# Substitutions in a nanobody against a Mycoplasmatota transcription termination factor

The target is a transcription termination factor from Mycoplasmatota: MKSRRKNRIEIVNVLYSCELLNQYNLKSIFELNDELTSEQFLQIEKIALNKGYLIRIISRFLDKKTWEQESPLIRAILLNATFELLMIDPKIAINEAIEVTKDFFGEENNLHKHVNKVIDNVYKFFVVNEAIIRKYIK

The starting nanobody, numbered sequentially along its chain: ELQLVESGGGLVQAGGSLTVSCAASGFTIDYNGMGWSRQAPGKERELVAYISRSGTTRYEDTVKGRFTISRDNAKNTLYLQMNSLKPEDTAMYYCARLGLGIGEKDYWGQGTQVTVSG

Co-folded model of the target and the binder:
Amino acid sequence: MKSRRKNRIEIVNVLYSCELLNQYNLKSIFELNDELTSEQFLQIEKIALNKGYLIRIISRFLDKKTWEQESPLIRAILLNATFELLMIDPKIAINEAIEVTKDFFGEENNLHKHVNKVIDNVYKFFVVNEAIIRKYIK
Amino acid sequence: ELQLVESGGGLVQAGGSLTVSCAASGFTIDYNGMGWSRQAPGKERELVAYISRSGTTRYEDTVKGRFTISRDNAKNTLYLQMNSLKPEDTAMYYCARLGLGIGEKDYWGQGTQVTVSG
Repeated sequence: MKSRRKNRIEIVNVLYSCELLNQYNLKSIFELNDELTSEQFLQIEKIALNKGYLIRIISRFLDKKTWEQESPLIRAILLNATFELLMIDPKIAINEAIEVTKDFFGEENNLHKHVNKVIDNVYKFFVVNEAIIRKYIK
Repeated sequence: ELQLVESGGGLVQAGGSLTVSCAASGFTIDYNGMGWSRQAPGKERELVAYISRSGTTRYEDTVKGRFTISRDNAKNTLYLQMNSLKPEDTAMYYCARLGLGIGEKDYWGQGTQVTVSG
């Protein structure tokens, strides 16, 4: 059984491939990633289906860049983290986004601080708009 | 009104086979992600089989190769074919419509009991 961190990293890698190719073909994802569990695939599918909404929210907090200007791997991390803010304890979602960023990039380039700032602001946005989205919380 | 009604559970000997069914009403199963979850006494519910809107299937490792999820869109019915059953497959089996959109919740049926003896 894989750890939650490893499962999350695998989800992010799939999203990264999709962002890099600018393509979310779920059949191809299934065929290329046969080690994904039912729950990992379901999370990827939910993120893909709701990608437009997630991007619209994240983009409000990207300082001086558009979504398309953000690197594909950072885009994948932000998509997964923003989705997880709706699904799990926000402190866990934020911490995991930071730790996953460190796992991919290390700490020296401060990309984890960028991710932290964006996801913190997304979280604050969700708290203010709780009535709009609270039915998404299971 | 959205309803999911499971049937076909029962007692089966280890090594045997069983098919459980889920009749859906109030929505069309082929436009939704559908799944089967199970819960054994004292254990957490787990999603053992999933079929996407496009018909692509995925399984938990413990049932892979033994269980097959399928749907009949004309009958609006979801199936789980369970082969080579083991005592550890004993559980209440729930049909699910899994919420994929923002604001969509998961819907579950009442469940059907599968008991594997021996």

The structures and binding effects described here may be plausible, but all are computed and none is measured.

## T56S

If T56S were made in the binder's CDR2 loop, would you expect a stronger or weaker binder?

Result: Stronger, by prediction.

The starting design, with threonine here, has no reliable placement on the target. With serine, the nanobody settles into a defined pose in which S56 rests against target F30. Serine keeps threonine's hydroxyl but lacks its methyl group, so the smaller, unbranched side chain may fit more easily beside the aromatic ring. T56S is carried forward, and this variant becomes the baseline.

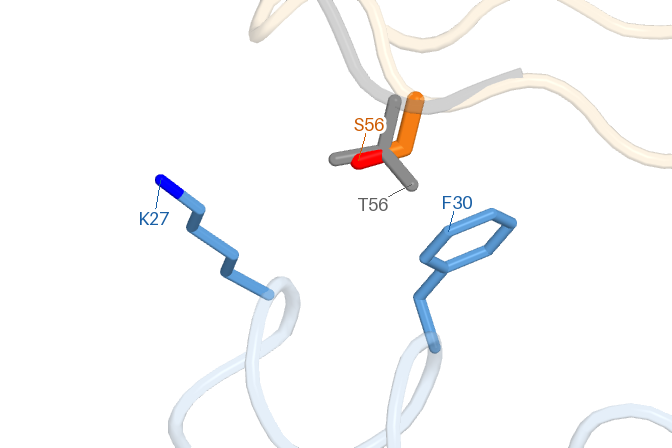
T56S near target K27 and F30, with the old side chain in gray, the new one in orange and target residues in blue. Only one of the repeated predictions is pictured each time, with dashes for its possible hydrogen bonds; the text goes by what most predictions agree on, which may be fewer bonds.

## R58I

Is the R58I variant predicted to be the better binder here?

Result: No, it is predicted to be far worse than the baseline.

In CDR2, R58 hydrogen bonds to the backbone of target F30 and N33 and lies against target F30, D34, S38 and F41. Its own backbone bonds to target S38. With isoleucine, no convincing complex emerges. A short hydrocarbon has neither arginine's reach nor its side-chain hydrogen bond donors, which probably explains the loss. The baseline keeps R58.

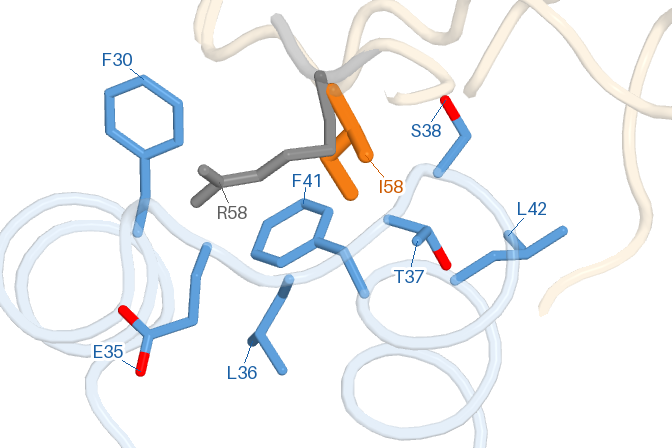
R58I laid onto the baseline's pose, with target F30, L36, S38 and F41 among the residues shown.

## S56V

Is S56V likely to be harmful to binding?

Result: Yes, it is predicted to be very harmful.

The baseline's S56 touches target F30, whereas the valine variant cannot be placed with confidence. Valine branches close to the backbone, just like the original threonine. Both do worse than serine, which suggests that this CDR2 position has little room for a branch, with or without a hydroxyl. Serine stays.

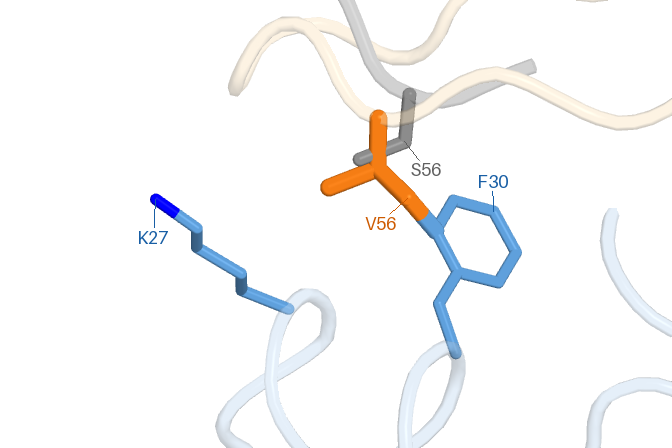
S56V beside target K27 and F30.

## L100F

Would you expect L100F to turn this nanobody into a better or a worse binder?

Result: A much worse binder, according to the prediction.

L100, in CDR3, nestles against target E45, K46 and L49, and its backbone hydrogen bonds to target N50. Glutamate and lysine have hydrocarbon stems beneath their charged tips, so leucine can be a good neighbor for them. Phenylalanine leaves the pose uncertain, perhaps because its broad, rigid ring fits this helical surface poorly. L100 is retained.

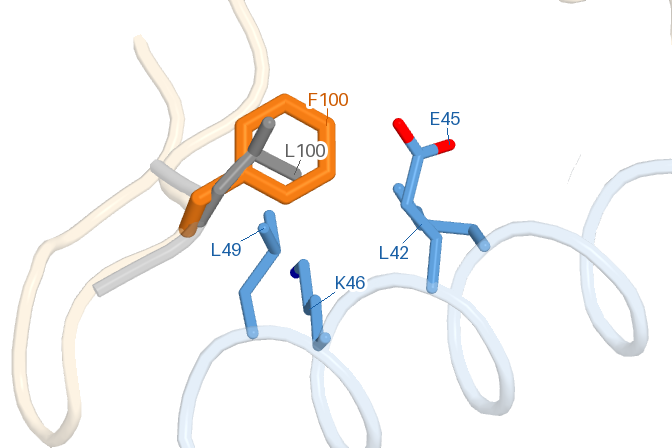
L100F with target L42, E45, K46 and L49.

## I102W

Is the I102W variant a weaker or stronger predicted partner for the target?

Result: Far weaker, it appears from the prediction.

I102 in CDR3 sits against target N50, Y53 and L86, with a hydrogen bond from its backbone to that same N50. The tryptophan variant has no dependable binding mode. The patch is largely hydrophobic, but a double ring may be too large to settle there while the backbone bond holds. The baseline is unchanged.

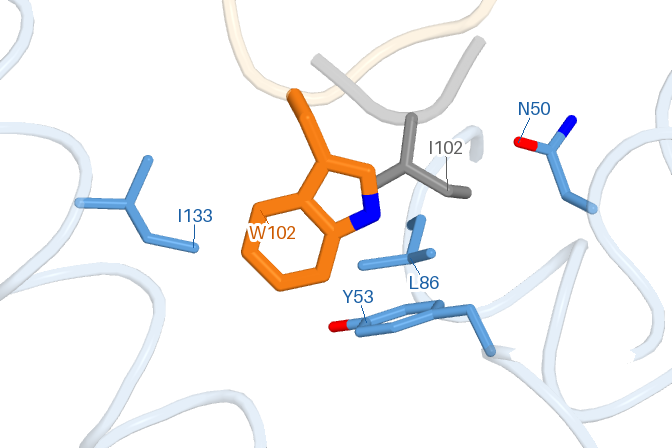
I102W overlaid on the baseline's pose, near target N50, Y53, L86 and I133.

## L100Y

Is the L100Y variant expected to hold onto the target as well as the baseline does?

Result: No, it is expected to hold on far less well.

Leucine's fit against target E45, K46 and L49 gives way to an unresolved pose. Tyrosine's hydroxyl could in principle bond to the charged residues, yet this variant suffers a large drop, as L100F does. The aromatic ring they share is the likely problem, and leucine remains.

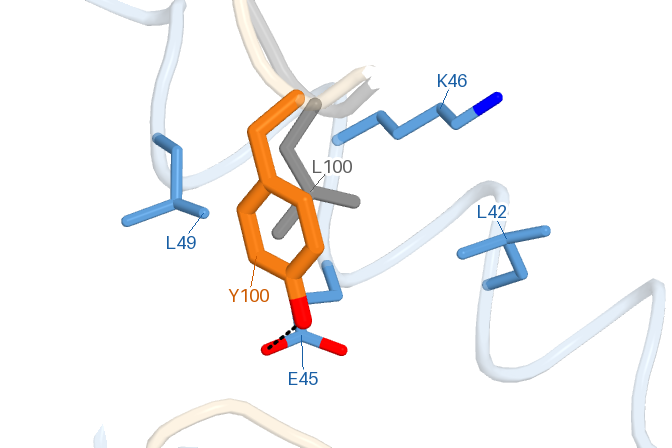
L100Y alongside target L42, E45, K46 and L49.

## I102L

If I102L were made, would you predict a stronger or weaker binder?

Result: Weaker, though the predicted drop is smaller than for I102W.

Leucine matches isoleucine in size and is similarly hydrophobic, but it branches one carbon farther out. Even this change leaves no trustworthy pose in place of the contacts with target N50, Y53 and L86. Shape seems to matter here, either for fitting the patch or for setting the conformation of CDR3. I102 stays.

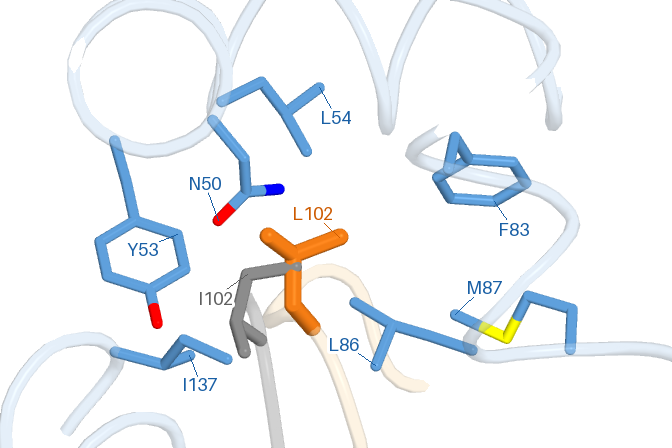
I102L with nearby target residues, including N50, Y53, L54 and L86.

## I102F

Is the I102F variant predicted to bind better than the baseline?

Result: No, it is predicted to bind much worse.

Isoleucine's neighbors include target Y53, a possible stacking partner for phenylalanine, but the variant yields no credible complex. Both aromatic replacements fare worse than leucine does. A reasonable reading is that altered shape carries a cost at this position and extra bulk adds to it. The baseline keeps isoleucine.

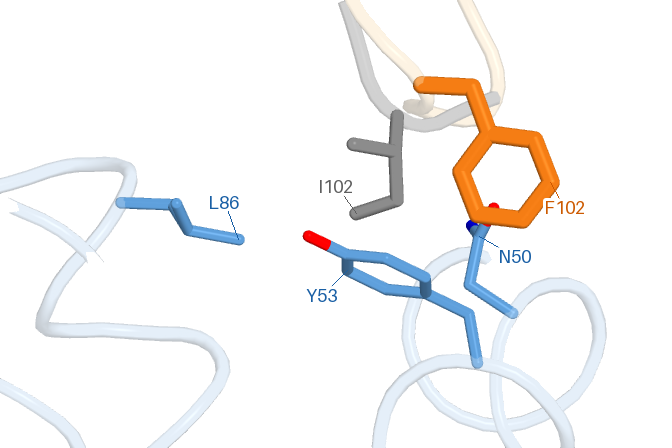
I102F placed on the baseline's pose, beside target N50, Y53 and L86.

## S52Y

Is S52Y likely to harm binding?

Result: Yes, the predicted harm is large.

S52 in CDR2 only grazes target E45, and with tyrosine the nanobody's placement becomes uncertain. Losing so slight a contact hardly explains the outcome. More plausibly, the large ring crowds the target helix or the binder's own loop, since a light contact need not mean there is spare room. S52 is kept.

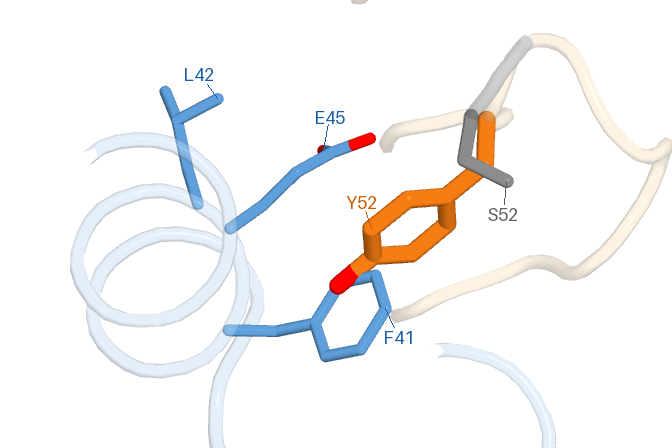
S52Y laid onto the baseline's pose, with target F41, L42 and E45.

## R58N

Could you assess whether R58N should make this a better or a worse binder?

Result: A far worse binder, as modelled.

Asparagine can donate hydrogen bonds, but it is much shorter than arginine and has no charge. It probably cannot reach the backbone of target F30 and N33 while also covering target S38 and F41, and the variant finds no well-defined pose. Together with R58I, this suggests that neither a short polar side chain nor a short hydrophobic one is enough. Arginine remains.

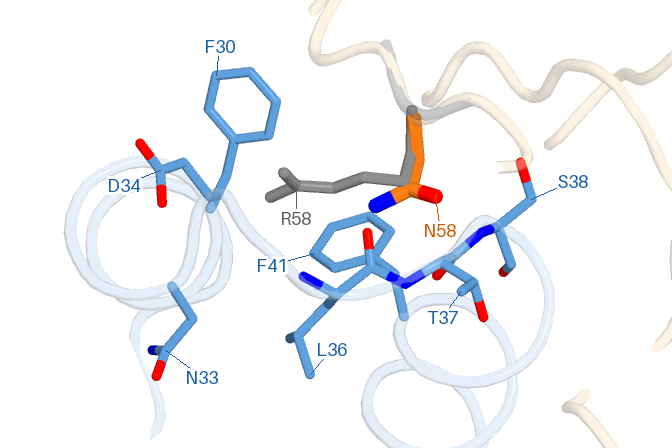
R58N overlaid on the baseline's pose, near target residues including F30, N33, D34, S38 and F41.

## Y50H

Is the Y50H variant expected to be a weaker or stronger partner for the target?

Result: Much weaker, the prediction indicates.

The binder's Y50, in CDR2, lies across target F41, L42 and E45 and hydrogen bonds to that glutamate. Histidine gives no reliable arrangement of the two proteins. Its smaller, more polar ring would likely cover less of the hydrophobic surface and fall short of the carboxylate that tyrosine's hydroxyl reaches. Y50 stays.

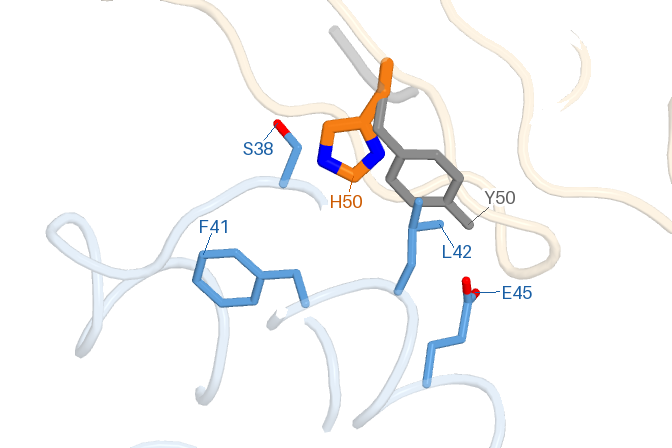
Y50H with target S38, F41, L42 and E45.

## E104N

In the prediction, does the E104N variant hold onto the target as well as the baseline?

Result: No, its predicted hold is far poorer.

E104 in CDR3 makes no consistent contact with the target, yet the asparagine variant cannot be positioned reliably. The contacts do not explain this result. Glutamate might support the loop's shape or contribute through its charge, but that is conjecture. The baseline retains E104.

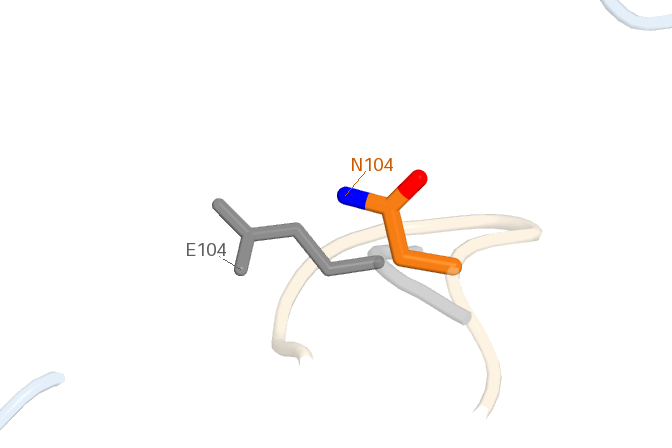
E104N on the baseline's pose, with no target residue close enough to be drawn.

## L98I

If L98I were made, would you expect the binder to be stronger or weaker?

Result: Neither; predicted binding is comparable to before.

Leucine and isoleucine both lean on target L42 from this CDR3 position, so either shape seems to serve. Elsewhere, target S38 loses its packing with binder L47 and its hydrogen bonds to the backbone of binder R58 and Y59, with no clear net cost. The variant offers no advantage, and the baseline keeps L98.

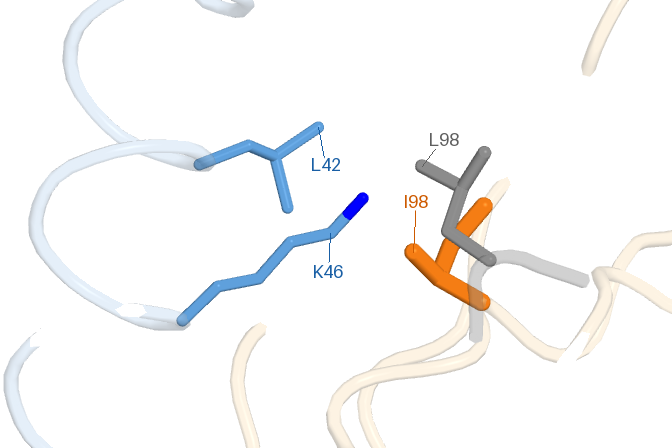
L98I next to target L42 and K46.

## Y50R

Is the Y50R variant predicted to be the better binder?

Result: No, it is predicted to be far worse.

Arginine could in principle replace tyrosine's hydrogen bond to target E45 with a salt bridge, but no convincing pose supports that. Tyrosine also covers target F41 and L42, a job that a flexible, charged chain may do poorly. With Y50H, this points to a need for both the ring and the hydroxyl, although neither variant separates their roles. Tyrosine is kept.

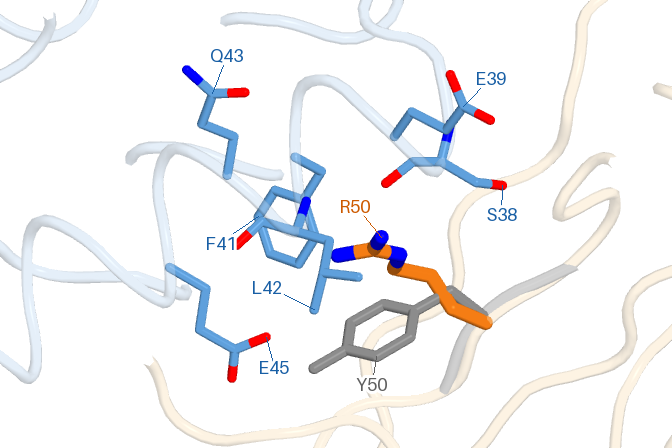
Y50R laid onto the baseline's pose, among target residues including S38, F41, L42 and E45.

## G101N

Is G101N likely to be harmful to binding?

Result: No, it is predicted to be highly beneficial.

Glycine at this CDR3 position only brushes target N50, and so does asparagine. The contacts change elsewhere. The backbone of binder L47 gains a hydrogen bond to target S38, and binder R58 gains one to the backbone of target L36. Binder Y59 now pairs backbone to backbone with target S38, while the earlier bonds to that serine from the R58 and Y59 backbones disappear.

Local contacts therefore do not account for the gain. Asparagine is less flexible than glycine, so it may steady CDR3 and help the whole nanobody seat differently. G101N joins T56S in the new baseline.

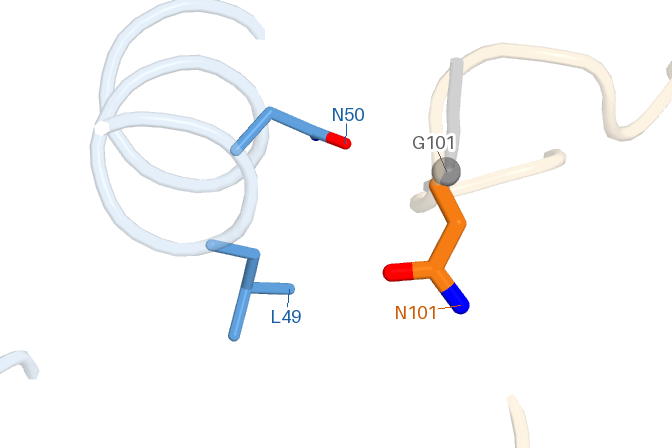
G101N near target L49 and N50.

## R58V

Would you judge that R58V makes the baseline a better or a worse binder?

Result: A much worse binder, by prediction.

R58 now hydrogen bonds to the backbone of target F30, N33 and L36 and lies along target F30, D34, L36, S38 and F41. Valine's small side chain can make none of those bonds, and the variant has no settled pose. As with isoleucine and asparagine, the likely cause is the loss of a long side chain with donors at its tip. R58 stays.

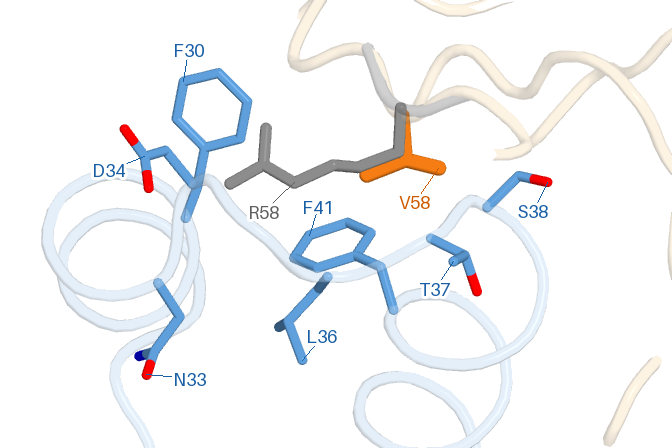
R58V overlaid on the baseline's pose, with target residues including F30, N33, L36, S38 and F41.

## The design with T56S and G101N

The best design overall carries T56S and G101N. Its predicted binding is far better than that of the start, although confidence in the modelled interface is only moderate.

Its sequence: ELQLVESGGGLVQAGGSLTVSCAASGFTIDYNGMGWSRQAPGKERELVAYISRSGSTRYEDTVKGRFTISRDNAKNTLYLQMNSLKPEDTAMYYCARLGLNIGEKDYWGQGTQVTVSG

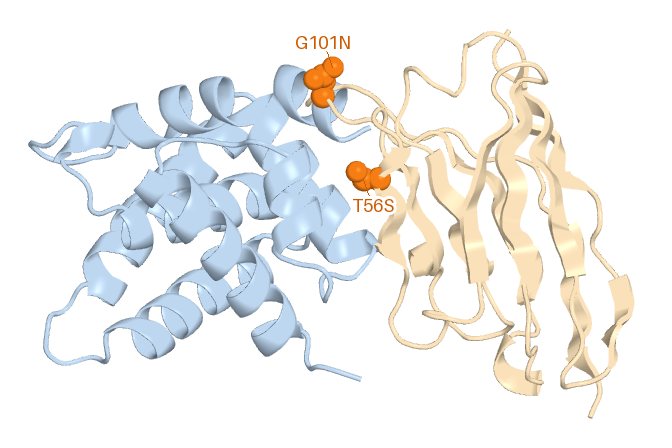
The whole complex, with the target in pale blue, the binder in pale orange and the T56S and G101N side chains as orange spheres.

## What this target wants from a binder

In CDR2, the predictions favor arginine at 58 to reach the backbone of target F30, N33 and L36, and tyrosine at 50 to cover target F41 and L42 while bonding to target E45. Small serines are preferred at binder positions 52 and 56.

In CDR3, they favor aliphatic side chains: leucine or isoleucine at 98 against target L42, leucine at 100 against target E45, K46 and L49, and isoleucine at 102, which in the best design meets target N50, Y53, L54, L86 and Y136. The loop's backbone adds hydrogen bonds to target K46, N50 and Y136. Asparagine at 101 and glutamate at 104 are favored despite making little or no contact.

Other modelled contacts are untested by substitution. Binder E44 forms a salt bridge with target R4, binder L47 and Y59 engage target S38, binder K64 bonds to the backbone of target D34, and binder K105 rests on target K138.

The predictions argue against shortening the binder's R58, replacing Y50 with histidine or arginine, branching at 56, or adding aromatic bulk at 52, 100 or 102. Even the mild-looking I102L and E104N are disfavored.